Interviewer: The target is ABC-three component system middle component 7 from Acinetobacter, or possibly one domain of it: MITPNKTIPLKSSVIYKCIYILEKDFESIYLVDLYRDIISKFDGVDEFLYSIDVLFLLNLVDVDFELGKISRC

The starting binder is a 93-residue minibinder: SKLYEKFKKIAKEIEEALEDLKKSGYPIDELILIASYLRIKAAYYKILLDMDEETGELSKEEIEELKKEFNNVIEDAKDFLKELREIRKKLNQ

Here is the predicted structure of the unmutated complex.
């Protein structure tokens, strides 16, 4: 069961986490390499991957599930 | 990898269950979020394990932890599929 964290402060909100991803200058990058670059901005990999999911569903990024890569739309 | 192939089979069943719910008029927006989250987690752990096979940079303990996390994704996917099927049964009542 996946549940959202109800105690996240505003600065730690999903919006800020998504912005940290979008601020990076990439055309295509492995998810693991991207996380390594910005790991200090996140409270664990699950928060990072949730933020990727939100961006994916908003059509702001594409995810290649076979290669584990993310790219800009 | 064997774990990724196992996940892919479950993910295909999830996709089919979601399409079936959508055709029945059930709102699936939140369910799509969960399904895509599971796929993204699987992709992340798959590539991390694949890169280790190429580089050998991870310790035995780190590899076992990654495999444990991937198995957790598989179990979450199984549980999610079970939930989708229960929702579908409820709609037939």
């Amino acid at each position: 069961m996946i549940t959202p964290n109800k105690t996240i402060p505003l600065k730690s909100s999903v919006i800020y986490k998504c912005i940290y991803i979008l601020e990076k200058d990439f055309e295509s990058i492995y998810l693991v390499d991207l996380y390594r670059d910005i790991i200090s901005k996140f409270d664990g990999v699950d928060e990072f991957l949730y933020s990727i999911d939100v961006l994916f569903l908003l059509n702001l990024v594409d995810v290649d599930f076979e290669l584990g890569k993310i790219s800009r739309c | 990898s064997k774990l990724y192939e196992k996940f892919k089979k479950i993910a295909k069943e999830i996709e089919e269950a979601l399409e079936d719910l959508k055709k029945s008029g059930y709102p699936i927006d939140e369910l799509i979020l969960i399904a895509s989250y599971l796929r993204i987690k699987a992709a992340y752990y798959k590539i991390l394990l694949d890169m280790d096979e190429e580089t050998g940079e991870l310790s035995k303990e780190e590899i076992e932890e990654l495999k444990k996390e991937f198995n957790n994704v598989i179990e979450d996917a199984k549980d999610f599929l079970k939930e989708l099927r229960e929702i579908r049964k409820k709609l037939n009542q």

Where do they meet?

Designer: The binder's second helix lies across a largely hydrophobic patch that includes the target's Val32, Leu49, Phe56 and Phe65, with the acidic Asp46 and Asp53 alongside. The binder's first helix also reaches the target's Phe65 and Glu66. Every structure and binding effect here, however plausible, is computed rather than measured.

Interviewer: What would you expect from leucine in place of the binder's Arg39?

Designer: Much weaker binding, likely. Arg39 rests against the target's Phe65, whereas the leucine meets the target's Leu60 in a different pose. Arginine's long side chain may help hold the original arrangement.

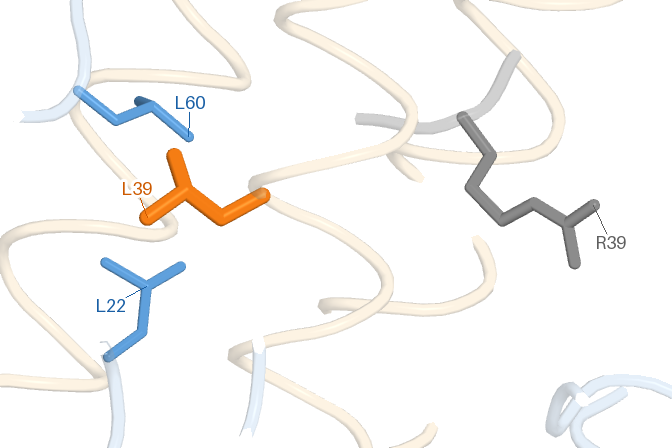
Leucine replacing Arg39 near the target's Leu22 and Leu60, with the old binder laid onto the new pose (old side chain gray, new orange, target residues blue). Throughout, dashed lines are the polar contacts of just the one model drawn; a bond that most other predictions lack is treated as absent in the text.

Interviewer: Does aspartate in place of Tyr44 make a better binder?

Designer: No, a far worse one is predicted, with no reliable placement on the target. Tyr44 sits among the target's Leu31, Val32, Val45 and Leu49. A short, charged side chain probably leaves that pocket unfilled and is costly to bury.

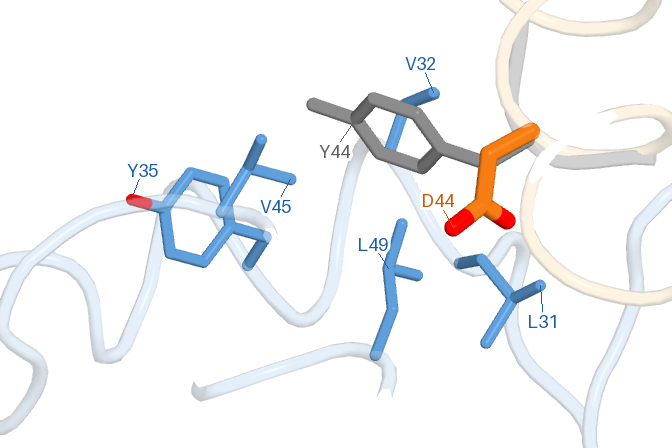
Aspartate replacing Tyr44, laid onto the earlier pose beside the target's Leu31, Val32, Tyr35, Val45 and Leu49.

Interviewer: What's your estimate for phenylalanine in place of Tyr37, glutamate in place of Leu48 and lysine in place of Glu64, together?

Designer: They strengthen binding, by this estimate, and this variant becomes the best design so far. Phe37 keeps the target's Leu49, Tyr50 and Asp53, but loses Ile2 and a hydrogen bond to Asp46's backbone. Glu48 lies against the target's Val32, as leucine does, and position 64 has no lasting contact either way. These contacts don't explain the gain, and no single edit can take the credit.

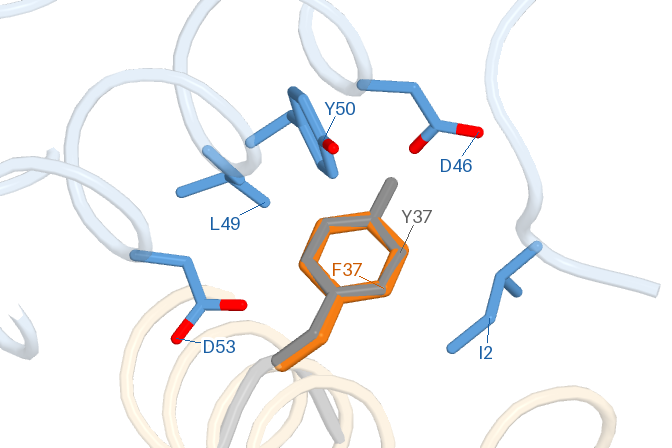
Phenylalanine replacing Tyr37, with the target's Ile2, Asp46, Leu49, Tyr50 and Asp53.

Interviewer: How does binding shift, if at all, with phenylalanine in place of Tyr44?

Designer: It hardly shifts in the prediction, so Tyr44 stays. Both rings touch the target's Leu31, Val32, Tyr35, Val45 and Leu49, suggesting that the ring matters more than the hydroxyl.

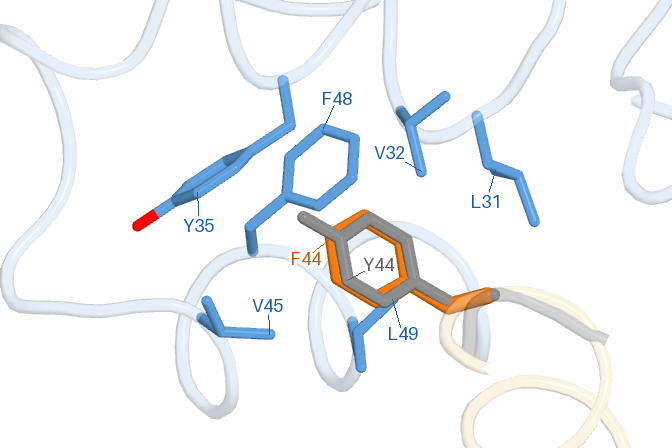
Phenylalanine replacing Tyr44 among the target's Leu31, Val32, Tyr35, Val45, Phe48 and Leu49.

Interviewer: With tryptophan in place of Ala43, would the binder hold on more firmly?

Designer: No, far less firmly, as modelled. Alanine fits against the target's Phe65. Tryptophan adds Leu31, Val63, Gly68 and a hydrogen bond to Phe65's backbone, but the pose moves, separating the binder's Tyr4 from the target's Glu66 and the binder's Leu33 from the target's Leu57. The large ring seems to crowd the helix out of position.

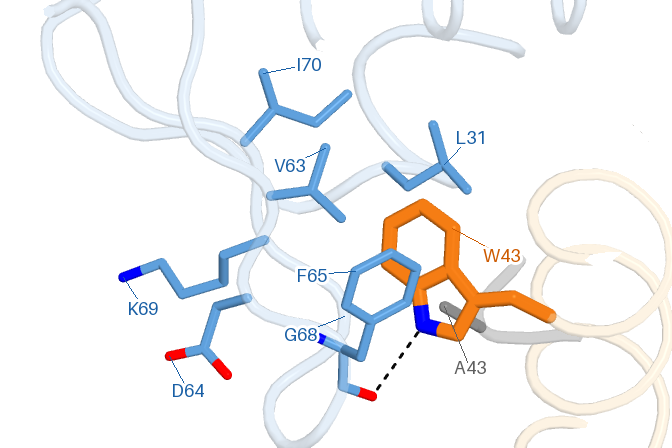
Tryptophan replacing Ala43 near the target's Leu31, Val63, Phe65 and Gly68.

Interviewer: What would you expect from tyrosine back in place of Phe37?

Designer: Expect roughly unchanged binding, so Phe37 stays. Tyrosine regains the hydrogen bond to the backbone of the target's Asp46, while either ring covers Leu49, Tyr50 and Asp53. That bond may only repay the cost of taking the hydroxyl out of water.

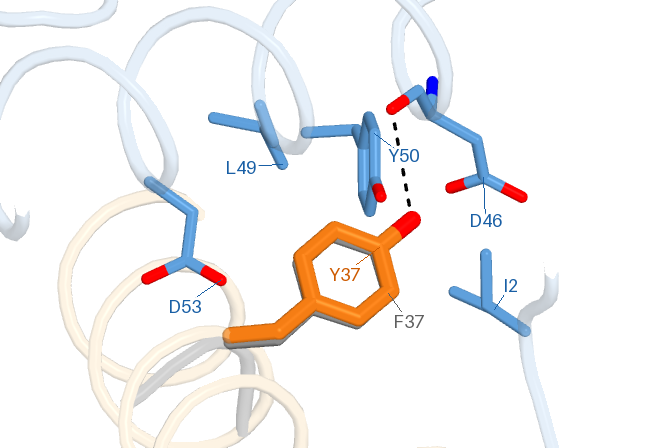
Tyrosine replacing Phe37, with the target's Ile2, Asp46, Leu49, Tyr50 and Asp53.

Interviewer: Does glycine in place of Ile47 improve the binder?

Designer: Yes, it's predicted to, and the edit joins the best design so far. Isoleucine contacts the target's Tyr30, Val32 and Gly68, while glycine only grazes Val32. Lost contacts don't explain a gain, and glycine usually destabilizes helices. Perhaps removing bulk lets this helix settle more comfortably.

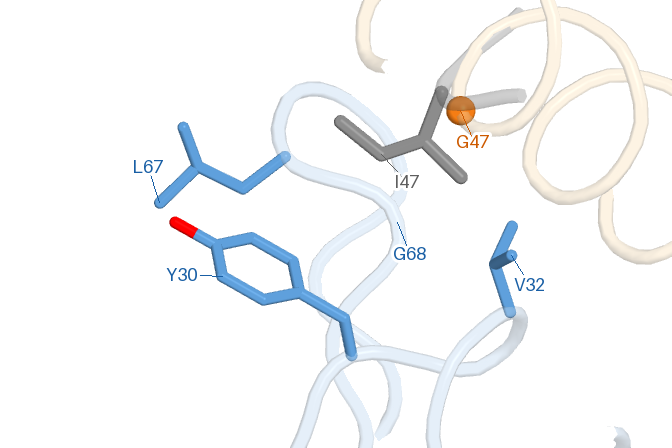
Glycine replacing Ile47 opposite the target's Tyr30, Val32, Leu67 and Gly68.

Interviewer: On that new background, does tyrosine in place of Phe37 strengthen, weaken or preserve binding?

Designer: Preserves it, by this estimate, and we keep Phe37. Tyrosine adds a hydrogen bond to the target's Asp46. Elsewhere, the binder's Lys46 gains packing against the target's Glu66, and the binder's Ile40 loses the target's Leu49. Either ring appears to serve.

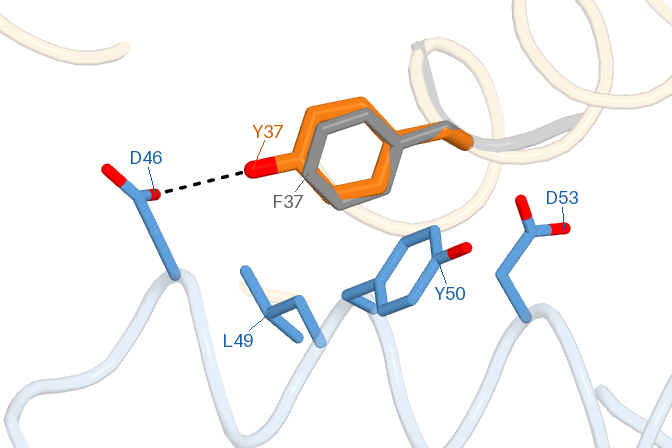
Tyrosine replacing Phe37 beside the target's Asp46, Leu49, Tyr50 and Asp53.

Interviewer: Can you tell me how binding shifts with tyrosine in place of the binder's Ile32?

Designer: The computed binding stays about level, so Ile32 remains. It only brushes the target's Leu57, and tyrosine finds no consistent partner. This position seems peripheral.

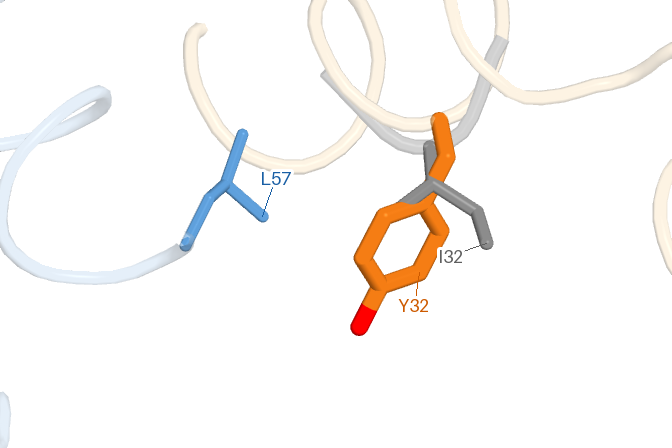
Tyrosine replacing Ile32 near the target's Leu57.

Interviewer: Would the grip be firmer with leucine in place of Ile32, asparagine in place of Phe37 and phenylalanine in place of Met51?

Designer: No, the predicted grip is looser. Leu32 makes no stable contact, and Asn37 only skims the target's Leu49, Tyr50 and Asp53. Phe51 trades methionine's packing on the target's Val32 for glancing contact with Asp33 and Arg36. The binder's Lys41 also loses its salt bridge to the target's Asp46. Losing the ring at 37 is a plausible cause, but it isn't isolated.

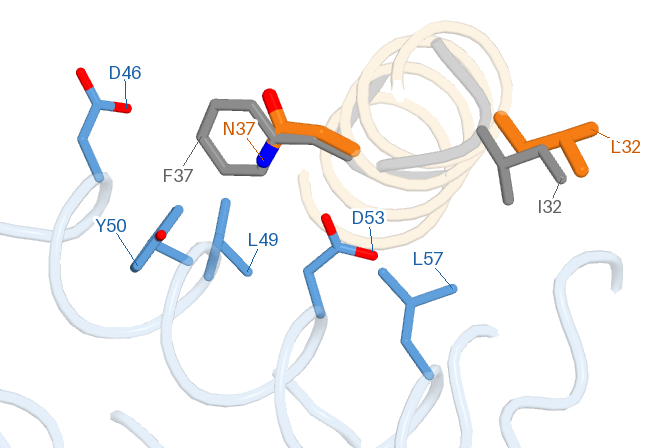
Asparagine replacing Phe37 and leucine replacing Ile32, with the target's Asp46, Leu49, Tyr50, Asp53 and Leu57.

Interviewer: What would you expect from arginine in place of Tyr4, methionine in place of Ile40 and methionine in place of Lys41?

Designer: Expect far weaker binding, with no dependable pose. Tyr4 hydrogen-bonds to the target's Glu66 and Phe65 backbone, Ile40 nestles among Leu49, Ile52, Asp53, Phe56 and Phe65, and Lys41 pairs with Asp46. Methionine is more flexible than isoleucine and lacks lysine's charge, but the blame can't be apportioned.

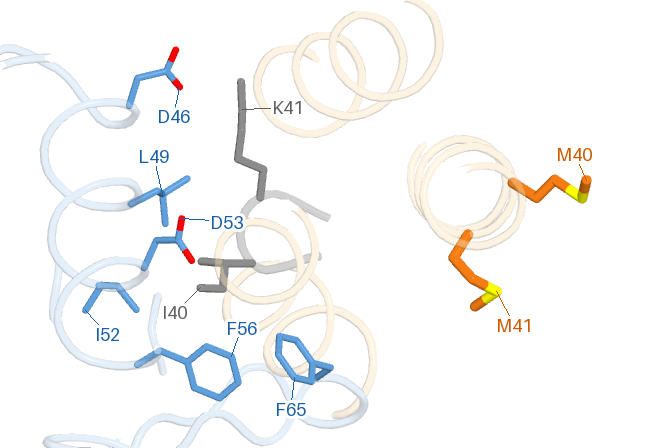
Methionines replacing Ile40 and Lys41, laid onto the earlier pose by the target's Asp46, Leu49, Ile52, Asp53, Phe56 and Phe65.

Interviewer: Is the binder better with leucine in place of Ile40, arginine in place of Tyr44 and isoleucine in place of Gly47?

Designer: No, it's predicted to be much worse, and its placement is again uncertain. The edits reshape the side chain facing the target's Ile52 and Phe56, put a charge where a ring meets Val45 and Leu49, and restore bulk beside Val32. Arg44 is a suspect, given the aspartate result, though all could contribute.

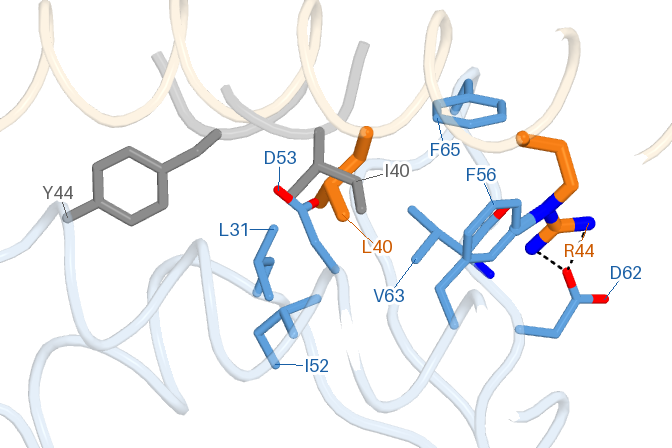
Leucine replacing Ile40 and arginine replacing Tyr44, with the target's Leu31, Ile52, Asp53, Phe56 and Phe65.

Interviewer: What's your best estimate for alanine in place of Ile40, isoleucine in place of Glu48 and glycine in place of Met51?

Designer: They weaken binding greatly, by this estimate. Ala40 scarcely reaches the target's Leu31, Leu49 and Phe65. Ile48 keeps the target's Val32 but forfeits the salt bridge that Glu48 makes with the target's Arg36 in the best design so far. Gly51 loses Val32, and the pose shifts. Hollowing out the center of the interface probably hurts, although these edits come as a group.

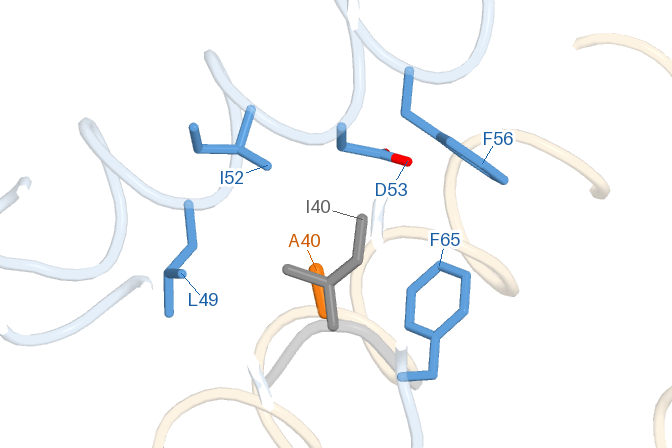
Alanine replacing Ile40 opposite the target's Leu49, Ile52, Asp53, Phe56 and Phe65.

Interviewer: Which way does binding shift, if at all, with histidine in place of Lys41?

Designer: Downward, in the prediction. Both touch the target's Leu49, but the salt bridge to Asp46 becomes a hydrogen bond. Histidine is shorter and mostly neutral, so this lone edit suggests that Asp46 favors a positive partner with reach.

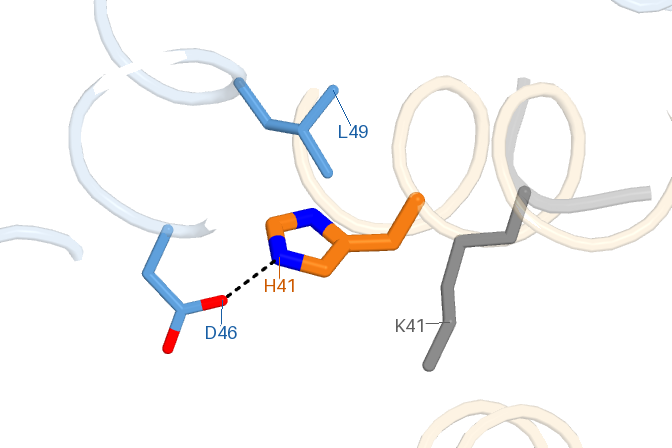
Histidine replacing Lys41 beside the target's Asp46 and Leu49.

Interviewer: With Gly47 now present, would phenylalanine in place of Tyr44 hold on more firmly?

Designer: No, about as firmly, as computed, so tyrosine stays. Phenylalanine keeps the same target neighbors and adds Phe48, with small contact changes elsewhere. Again the hydroxyl looks dispensable.

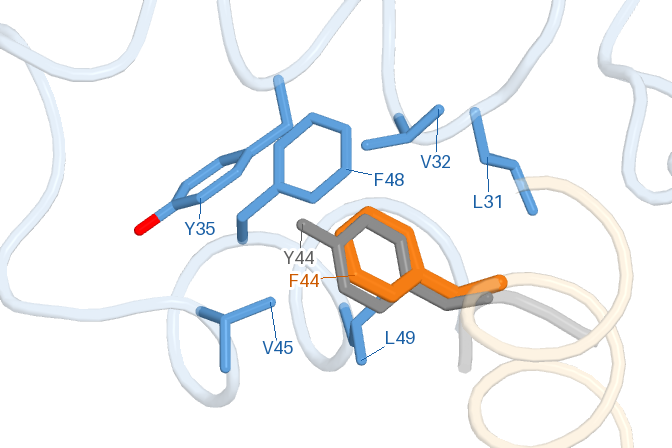
Phenylalanine replacing Tyr44, surrounded by the target's Leu31, Val32, Tyr35, Val45, Phe48 and Leu49.

Interviewer: What would you expect from threonine in place of the binder's Ser36, arginine in place of Lys46 and glutamine in place of Glu48?

Designer: Weaker binding, likely. Thr36 lies against the target's Asp53, Phe56 and Leu57 but lacks serine's hydrogen bond to Asp53. Arg46 keeps the bond to the backbone of the target's Glu66, while Gln48 loses the salt bridge to the target's Arg36. The binder's Tyr4 also lets go. The added packing may not make up for these polar losses.

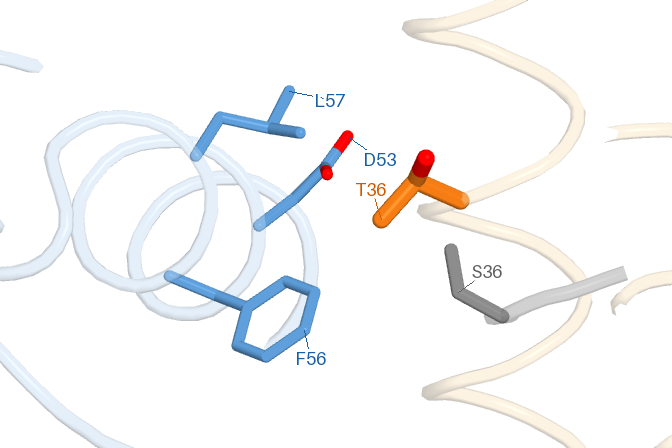
Threonine replacing Ser36 by the target's Asp53, Phe56 and Leu57.

Interviewer: Do phenylalanine in place of Tyr44, leucine in place of Glu48 and glutamate in place of Lys64 make a better binder?

Designer: No, it's predicted to be little different, and none is kept. Phe44 retains most of its pocket, Leu48 touches the target's Val32 without bridging to Arg36, and position 64 still lacks a steady contact. So that salt bridge appears optional.

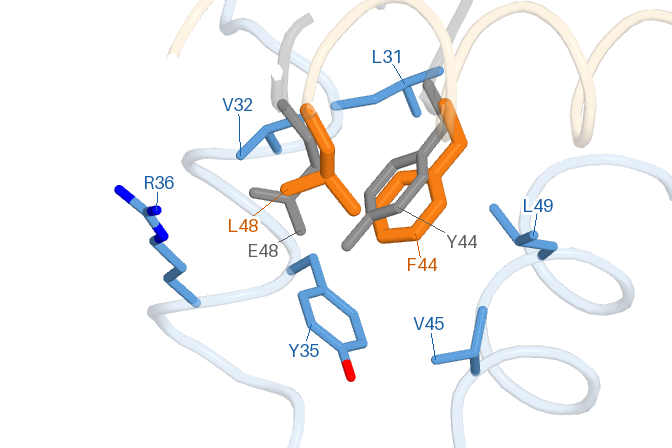
Phenylalanine replacing Tyr44 and leucine replacing Glu48, with the target's Leu31, Val32, Tyr35, Arg36, Val45 and Leu49.

Interviewer: Does arginine in place of Met51 strengthen, weaken or preserve binding?

Designer: Strengthens it, by this estimate, and the edit is kept. Methionine rests on the target's Val32. Arginine covers Tyr30, Val32 and Asp33 and forms a salt bridge with Asp33, probably benefiting from both its long stem and its charged tip. The binder's Ser36, Phe37 and Ile40 gain contacts, while its Tyr4 loses the target's Phe65 and Glu66, so that attachment seems expendable.

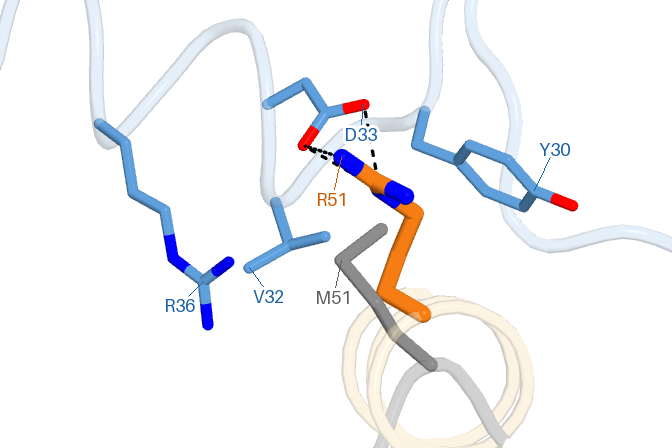
Arginine replacing Met51 near the target's Tyr30, Val32, Asp33 and Arg36.

Interviewer: Which design comes out best overall?

Designer: That last variant, carrying Phe37, Gly47, Glu48, Arg51 and Lys64. Its modelled interface is confident, and it is predicted to bind far better than the start. Its sequence is: SKLYEKFKKIAKEIEEALEDLKKSGYPIDELILIASFLRIKAAYYKGELDRDEETGELSKEEIKELKKEFNNVIEDAKDFLKELREIRKKLNQ

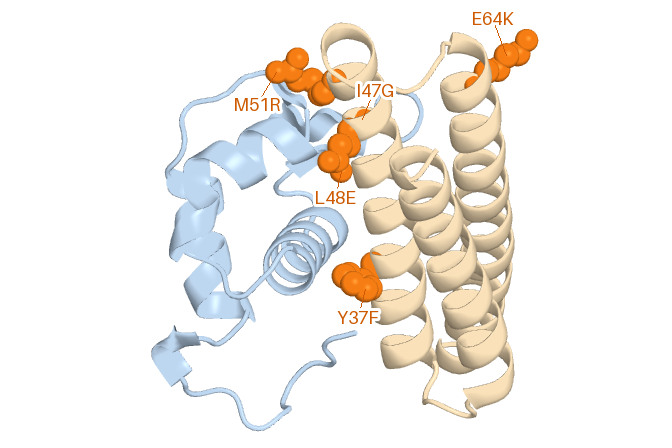
The final complex, target pale blue and binder pale orange, with side chains that differ from the start as orange spheres.

Interviewer: So what does this target want from a binder?

Designer: The predictions favor a helix with a hydrophobic center. That means phenylalanine or tyrosine at binder position 37, over the target's Leu49 and Tyr50, and either ring at 44, by Val32 and Val45. Between them, Ile40 faces the target's Ile52, Phe56 and Phe65. Every variant replacing it fares far worse, though always alongside other edits.

Around that center, they favor long, positive side chains: Lys41 for the target's Asp46, Arg51 for its Asp33 and Arg39 against its Phe65. Small residues suit 43 and 47, and Ser36 is probably worth keeping for its hydrogen bond to the target's Asp53. Binder positions 32, 48 and 64 look more tolerant. The predictions argue against charge at 44, bulk at 43 and giving up the positive charge at 41.